Student: The target is a bacterial VOC family protein, and its site is a stretch of β-strands with neighboring loops.

Target sequence: MSEVIPYLYIKGAAKAIEFYTRAFGARETYARITDGDGRVGHAEITIGASTLMLADEHPEIGVVSPATLGGSHMSFFVAVPDVDDMVKQAVAAGGRLSRPVENKFYGHRAGEITDPFGYRWTLSTKIEDVSEDEVQRRAKEEQKKRAASA

Starting minibinder, 73 residues: SARLERFLFGWQSYMTIQLYATPARDRPGLLARMMRDMRRSARERGLAGPDFERGARRLEREMQEFIRELARQ

Predicted complex (target, then binder):
Amino acid sequence: MSEVIPYLYIKGAAKAIEFYTRAFGARETYARITDGDGRVGHAEITIGASTLMLADEHPEIGVVSPATLGGSHMSFFVAVPDVDDMVKQAVAAGGRLSRPVENKFYGHRAGEITDPFGYRWTLSTKIEDVSEDEVQRRAKEEQKKRAASA
Amino acid sequence: SARLERFLFGWQSYMTIQLYATPARDRPGLLARMMRDMRRSARERGLAGPDFERGARRLEREMQEFIRELARQ
Repeated sequence: MSEVIPYLYIKGAAKAIEFYTRAFGARETYARITDGDGRVGHAEITIGASTLMLADEHPEIGVVSPATLGGSHMSFFVAVPDVDDMVKQAVAAGGRLSRPVENKFYGHRAGEITDPFGYRWTLSTKIEDVSEDEVQRRAKEEQKKRAASA
Repeated sequence: SARLERFLFGWQSYMTIQLYATPARDRPGLLARMMRDMRRSARERGLAGPDFERGARRLEREMQEFIRELARQ
């Protein structure tokens, strides 16, 4: 076993490649396969060091996208040098900030983009080295603060 | 190679969907056309060669069996 490669079914996969290029600097690794009705039959892109595969949905045979299902049950995690810049870039490309960018107690600044095609992307920047023991201590303090404010 | 394997997988994924979505009587001709398109693409991308052709022949056999399986349902 070498690596897991996600395969995304998308309503409007050609536009999704444009979005991932502008938002995340995606690059196609091979010429895409286009079917006879203009849909993307198969494509492969890279985002950073990772490979993703994607194609248009085919609801007529039960191959469906998040748009057709009404959402996605999973999220991608991406470590980025500057989450504020990446969020700005992703929103300018057409994404929606679905969870605000915040400094988390465990030393990351993170937020979530929902892309126009219904996939979710957690973007995170490490801003502090926090030991495992310190994370646990901060987690207990956060829990106490929330309990006291409730 | 990983590059060749992903190329062949991409074509297999595409062919599977196209064959499933195509009337049974048209599937053999469609497979033949897609096999030609795949070989052309492999040449254009520098993937042609003995390893590619072994993979391509295996893929063609798998798609022919898939056509037969679809005909049984």

How do they meet?

Tutor: The binder's first helix lies across target strand residues Y7, E44 and M53 and reaches loop residues such as I33 and I61. Its second helix touches target Y30. All structures and binding changes here are computed rather than measured, with the changes reflecting how a structure prediction model rates each variant's interface.

Student: Call the best binder so far the template. What does the binder mutation R45M do?

Tutor: It is predicted to be advantageous, and this mutant becomes the template. On the second helix, both arginine and methionine rest against target Y30. A flexible, uncharged side chain may suit that aromatic ring better.

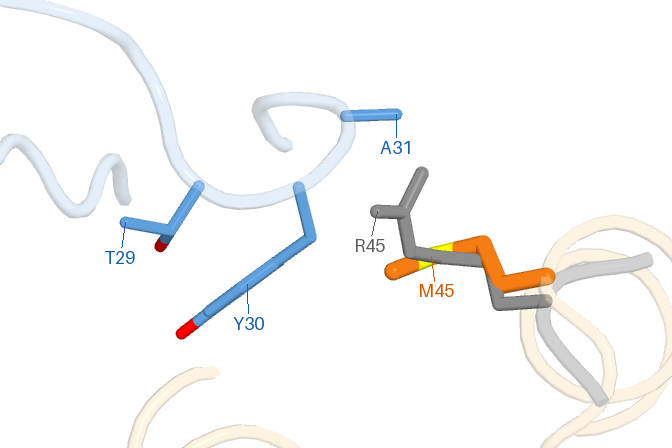
R45M near target T29, Y30 and A31, with the old side chain gray, the new one orange and target residues blue. The close-ups each come from a single predicted structure, whose polar contacts are dashed; a bond that most other predictions lack is treated as absent in the text.

Student: What about I17R, on the first helix?

Tutor: Predicted binding is about the same, so the template stays. Isoleucine touches target H58 and I61. Arginine keeps I61 and trades H58 for a hydrogen bond to the backbone of target G41, perhaps an even exchange.

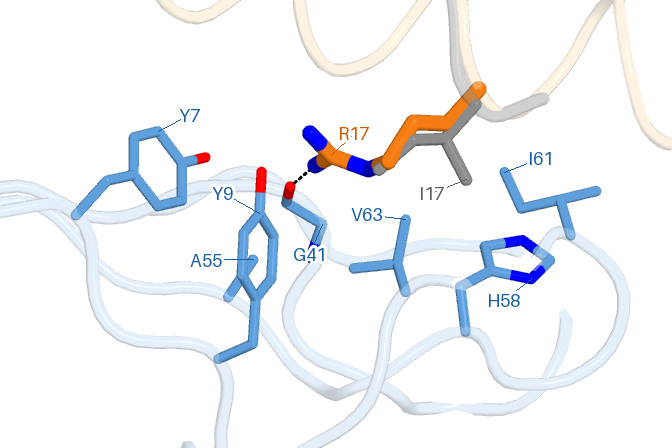
I17R among target residues including G41, H58 and I61.

Student: And S13A, a helical turn earlier?

Tutor: It is predicted to be tolerated, but is not kept. Serine's hydrogen bond to target Y7 disappears, as does a backbone hydrogen bond between binder R6 and target Y30. Neither seems essential.

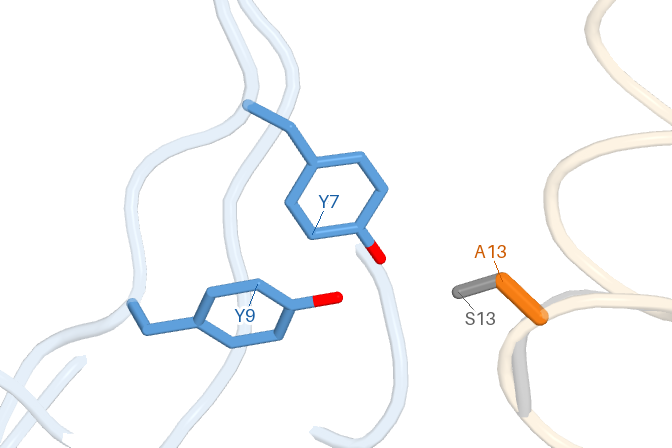
S13A beside target Y7 and Y9.

Student: How does Y14Q fare?

Tutor: It is a large predicted loss. Tyrosine lies against target I33, D35 and G41, while glutamine no longer reaches D35. A broad ring probably covers this junction of loop and strand better than a slim polar chain.

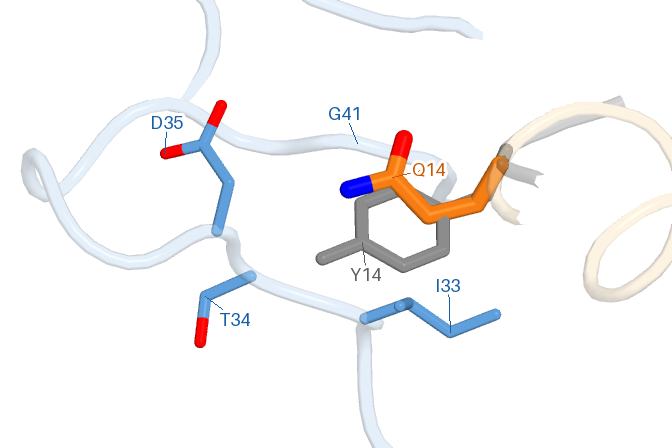
Y14Q with target I33, T34, D35 and G41.

Student: Suppose R6A comes with M45W.

Tutor: That mutant is predicted to bind far more weakly. Binder R6 forms a salt bridge with target E44 and leans on M53, and alanine gives up both. Tryptophan at 45 meets target A31 in place of Y30. Either mutation could be responsible.

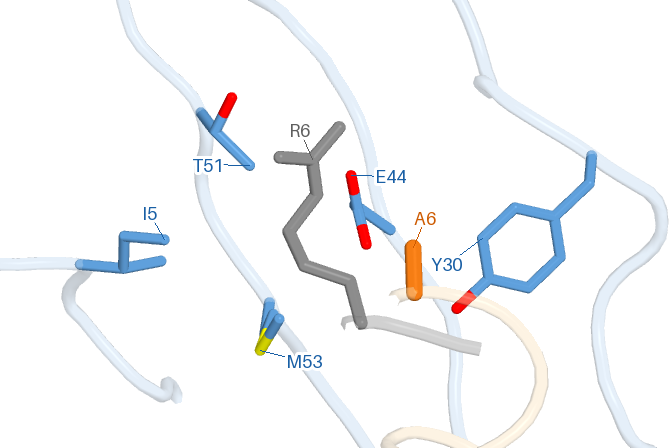
R6A near target Y30, E44 and M53.

Student: What does Y20F do?

Tutor: Little changes in predicted binding, and the template stands. Either ring rests on target I61, so the hydroxyl appears dispensable.

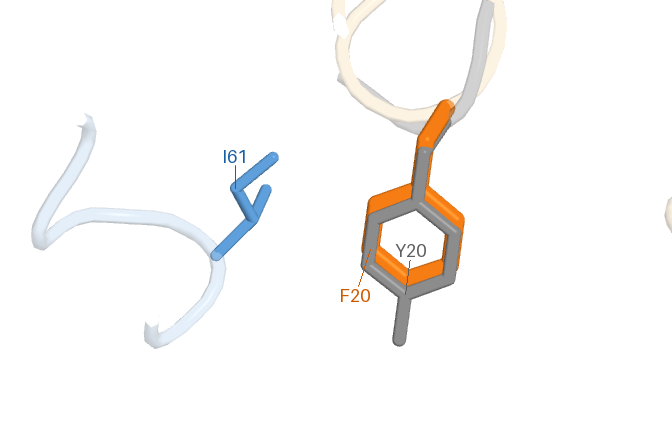
Y20F beside target I61.

Student: And G10L with I17A?

Tutor: The pair is predicted to be severely damaging. Binder G10 just grazes target I33 and H42, and the much larger leucine may find no room, while alanine removes most of the side chain that meets target H58 and I61. The mutant cannot be placed reliably, leaving both explanations tentative.

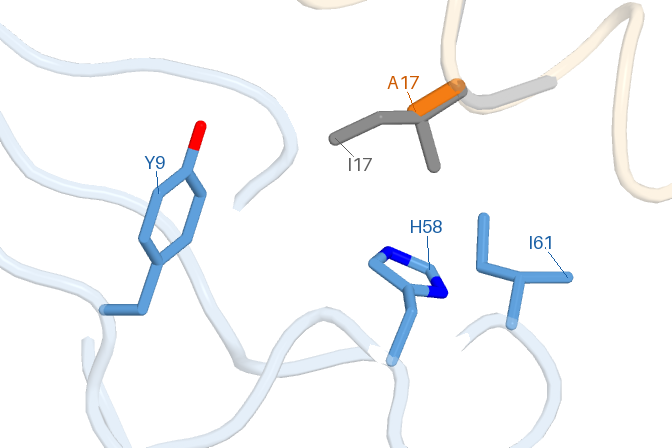
I17A near target Y9, H58 and I61, with the mutant laid onto the template's pose.

Student: What happens with F7Y?

Tutor: It is predicted to be neutral and is not adopted. Binder position 7 contacts target Y30 with either ring, and the added hydroxyl has no evident partner.

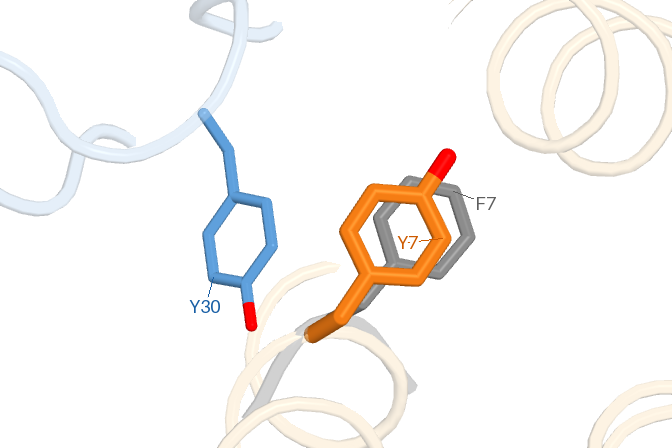
Binder F7Y beside target Y30.

Student: And the opposite swap, Y14F?

Tutor: It is predicted to be tolerated, though the template keeps tyrosine. Phenylalanine preserves the contacts with target I33, D35 and G41. Set beside Y14Q, this suggests that the ring matters much more than the hydroxyl.

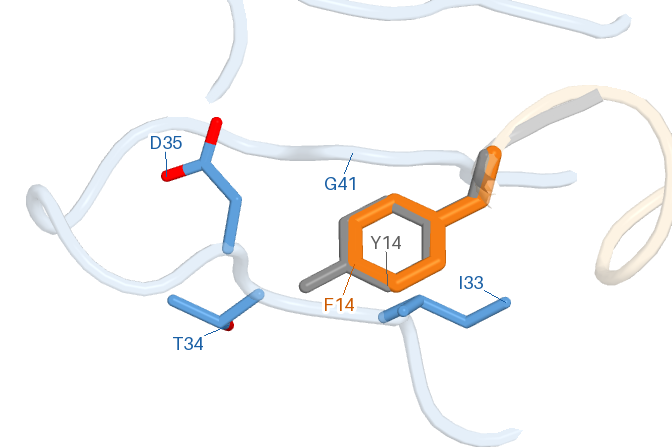
Y14F with target I33, T34, D35 and G41.

Student: How about F9I with G10Q?

Tutor: Together they are predicted to destabilize the complex greatly. In the template, binder F9 sits against target Y7 and M53. Branched isoleucine may cover them poorly, and glutamine may crowd the interface at 10, but there is no dependable bound arrangement to inspect.

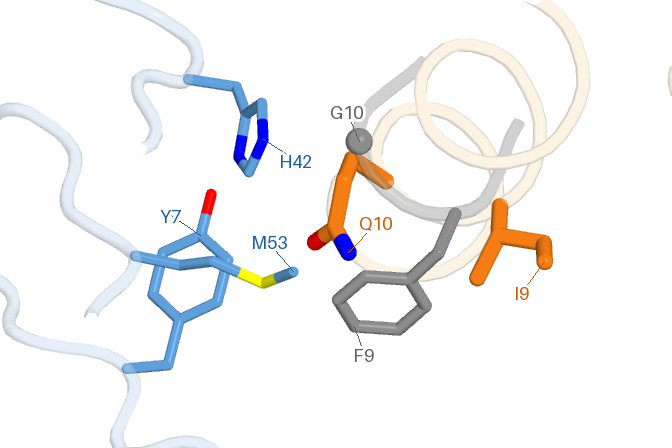
G10Q and F9I near target Y7, H42 and M53.

Student: What of R6N with G10L?

Tutor: Predicted binding is far worse, and the binder's placement is again uncertain. Asparagine is short and neutral, so it cannot reproduce the salt bridge to target E44. Bulk at 10 is also a suspect, though the effects cannot be separated.

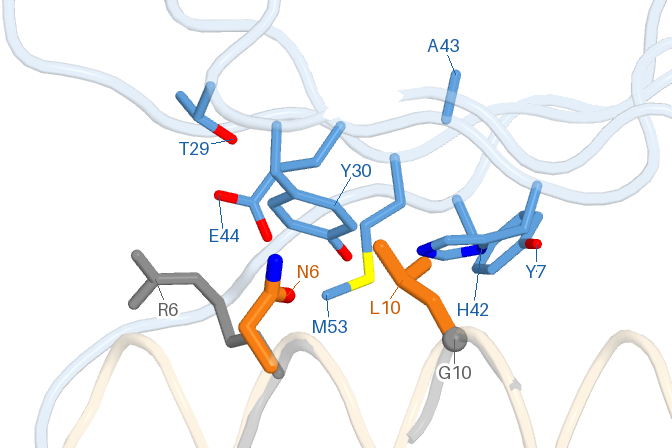
R6N and G10L near target H42, E44 and M53, with the mutant laid onto the template's pose.

Student: And R6F with Y14H?

Tutor: This mutant is predicted to bind more weakly. Phenylalanine touches target I5, E44 and M53 but offers no salt bridge. Histidine still meets target I33, D35 and G41, with a smaller, more polar ring. Keeping the neighbors apparently does not make up for changing the chemistry.

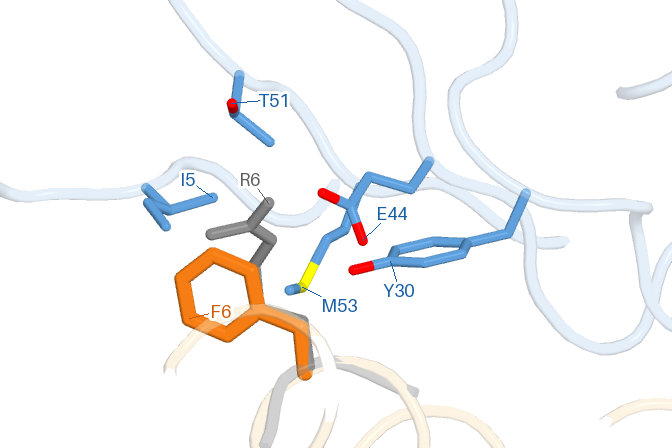
R6F near target I5, E44 and M53.

Student: What comes of Y20K with L47M?

Tutor: It is a predicted gain, and both mutations enter the template. Lysine touches target I61 as tyrosine does, and binder loop position 47 has no lasting target contact either way. Binder R6 also loses its backbone hydrogen bond with target Y30. These contacts do not explain the gain, and neither mutation can be credited alone.

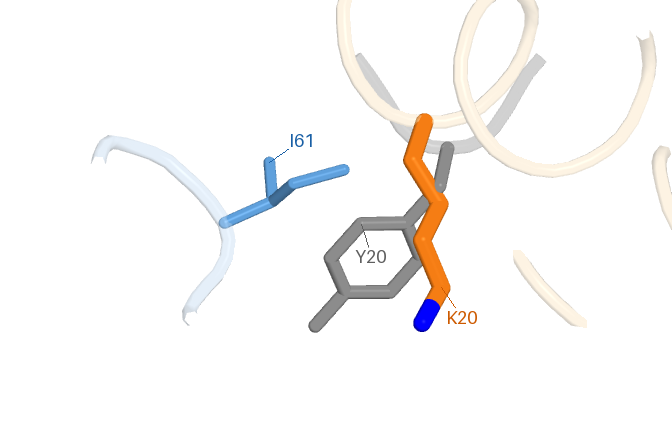
Y20K beside target I61.

Student: On that template, what about R6M with Y14N?

Tutor: The predicted loss is large. Methionine lies against target I5, E44 and M53 without the salt bridge. Asparagine keeps target I33 and G41 and hydrogen-bonds to target D35, as binder Q18 now does. The new bonds seemingly cannot repay the combined loss of charge and ring.

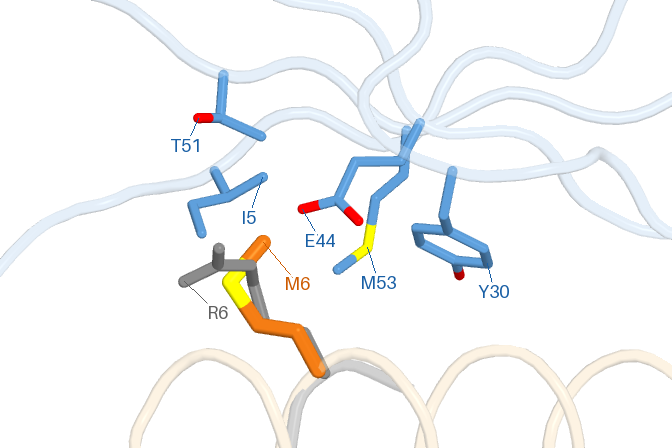
R6M near target I5, E44 and M53.

Student: How does W11V do?

Tutor: It is predicted to bind worse. Valine still touches target I33, and binder M45 picks up target A31, but a small side chain probably buries less of I33 than tryptophan does.

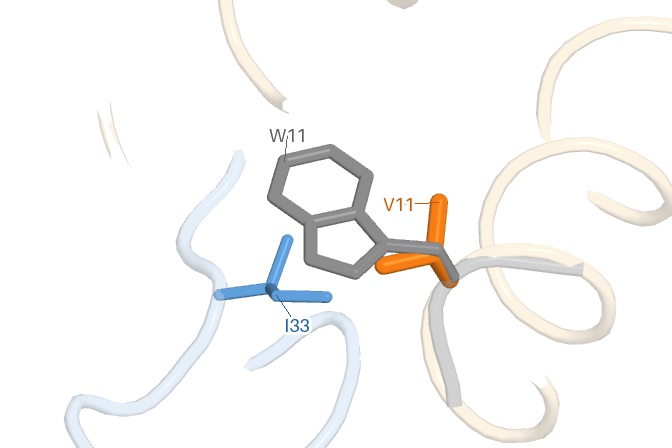
W11V beside target I33.

Student: What happens when R6W comes with G10E?

Tutor: That mutant is predicted to bind far more weakly, with no trustworthy placement on the target. Tryptophan removes the charge that pairs with target E44, and glutamate adds bulk and negative charge where glycine skims target I33 and H42. Either might disrupt the fit.

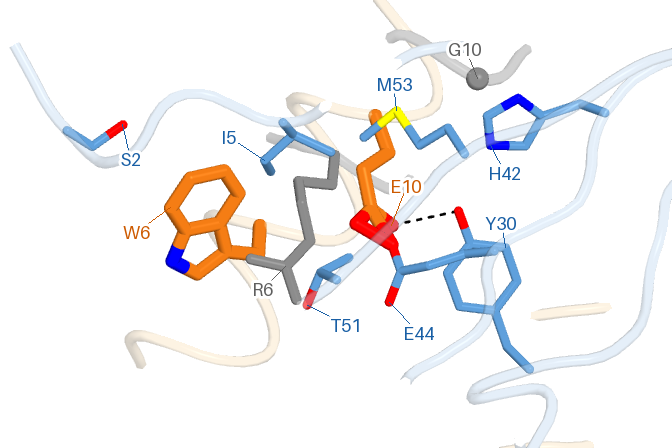
R6W and G10E near target H42, E44 and M53.

Student: And W11F together with Q18Y?

Tutor: They are predicted to destabilize the complex. Glutamine only brushes target D35 and H58, whereas tyrosine settles against both and hydrogen-bonds to D35. Binder I17 also gains target Y9. Phenylalanine stays on target I33, but the cost of its smaller ring may outweigh those additions, or tyrosine may carry its own penalty.

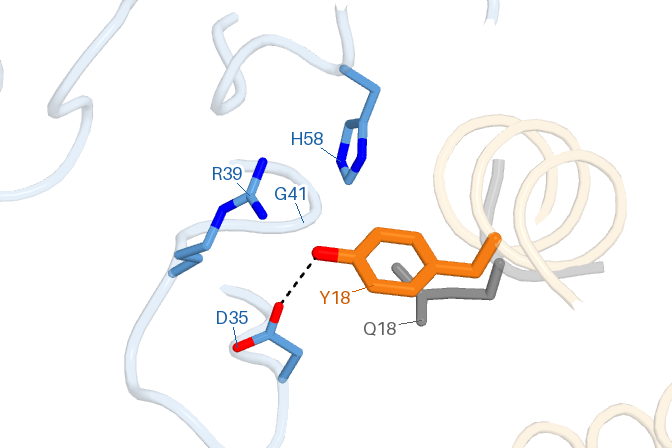
Q18Y with target D35, R39, G41 and H58.

Student: What about F9L with W11Y?

Tutor: The combination is predicted to be damaging. Leucine retains target M53 but loses target Y7, the aromatic partner of binder F9. Tyrosine at 11 meets target I33 with a smaller, more polar ring. Both could contribute.

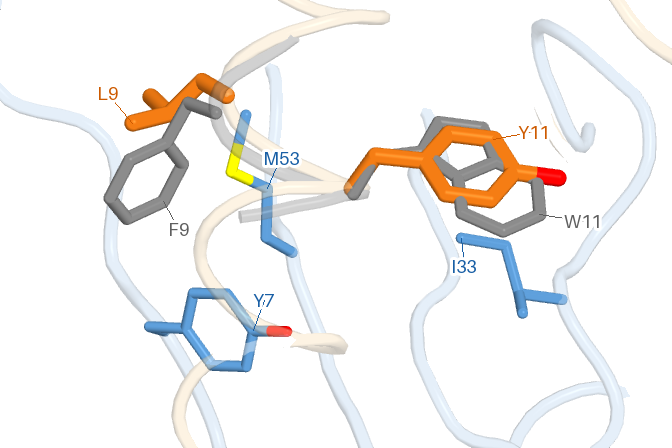
F9L and W11Y with target Y7, I33 and M53.

Student: And A21L?

Tutor: This mutant is predicted to bind more tightly and becomes the template. Alanine makes no persistent target contact, while leucine reaches target H58, E60 and I61. The longer nonpolar chain probably extends the patch formed by binder I17 and K20.

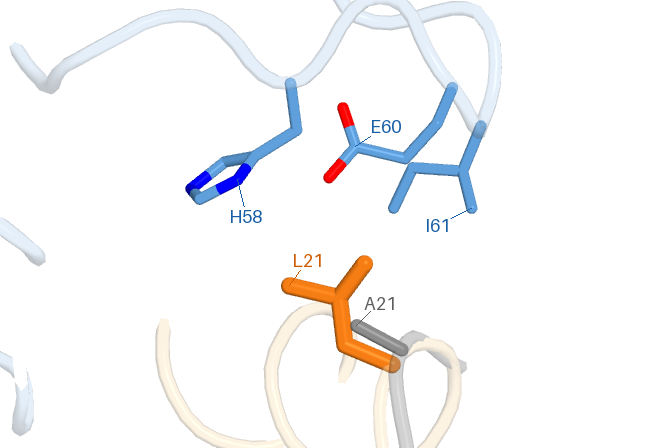
A21L with target H58, E60 and I61.

Student: Where does that leave the design?

Tutor: The best overall carries R45M, Y20K, L47M and A21L, and is predicted to bind far better than the start, with a confidently modelled interface.

Final sequence: SARLERFLFGWQSYMTIQLKLTPARDRPGLLARMMRDMRRSAREMGMAGPDFERGARRLEREMQEFIRELARQ

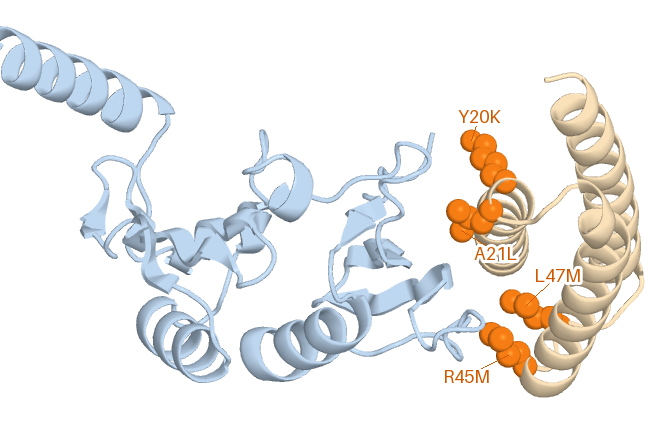
The final complex, with the target pale blue, the binder pale orange and side chains that differ from the start as orange spheres.

Student: What does this target want from a binder?

Tutor: The predictions favor a helix with arginine at 6 for target E44, phenylalanine at 9 for target Y7 and M53, tryptophan at 11 for target I33, and tyrosine or phenylalanine at 14 for target I33, D35 and G41. They also favor leucine at 21 against the target's H58 to I61 loop and methionine at 45 against target Y30. Binder positions 7, 13, 17 and 20 allow some variation. The predictions argue against shrinking 11 or removing the ring at 14. Replacing binder R6, F9 or G10 also looks risky, though that evidence comes only from paired mutations.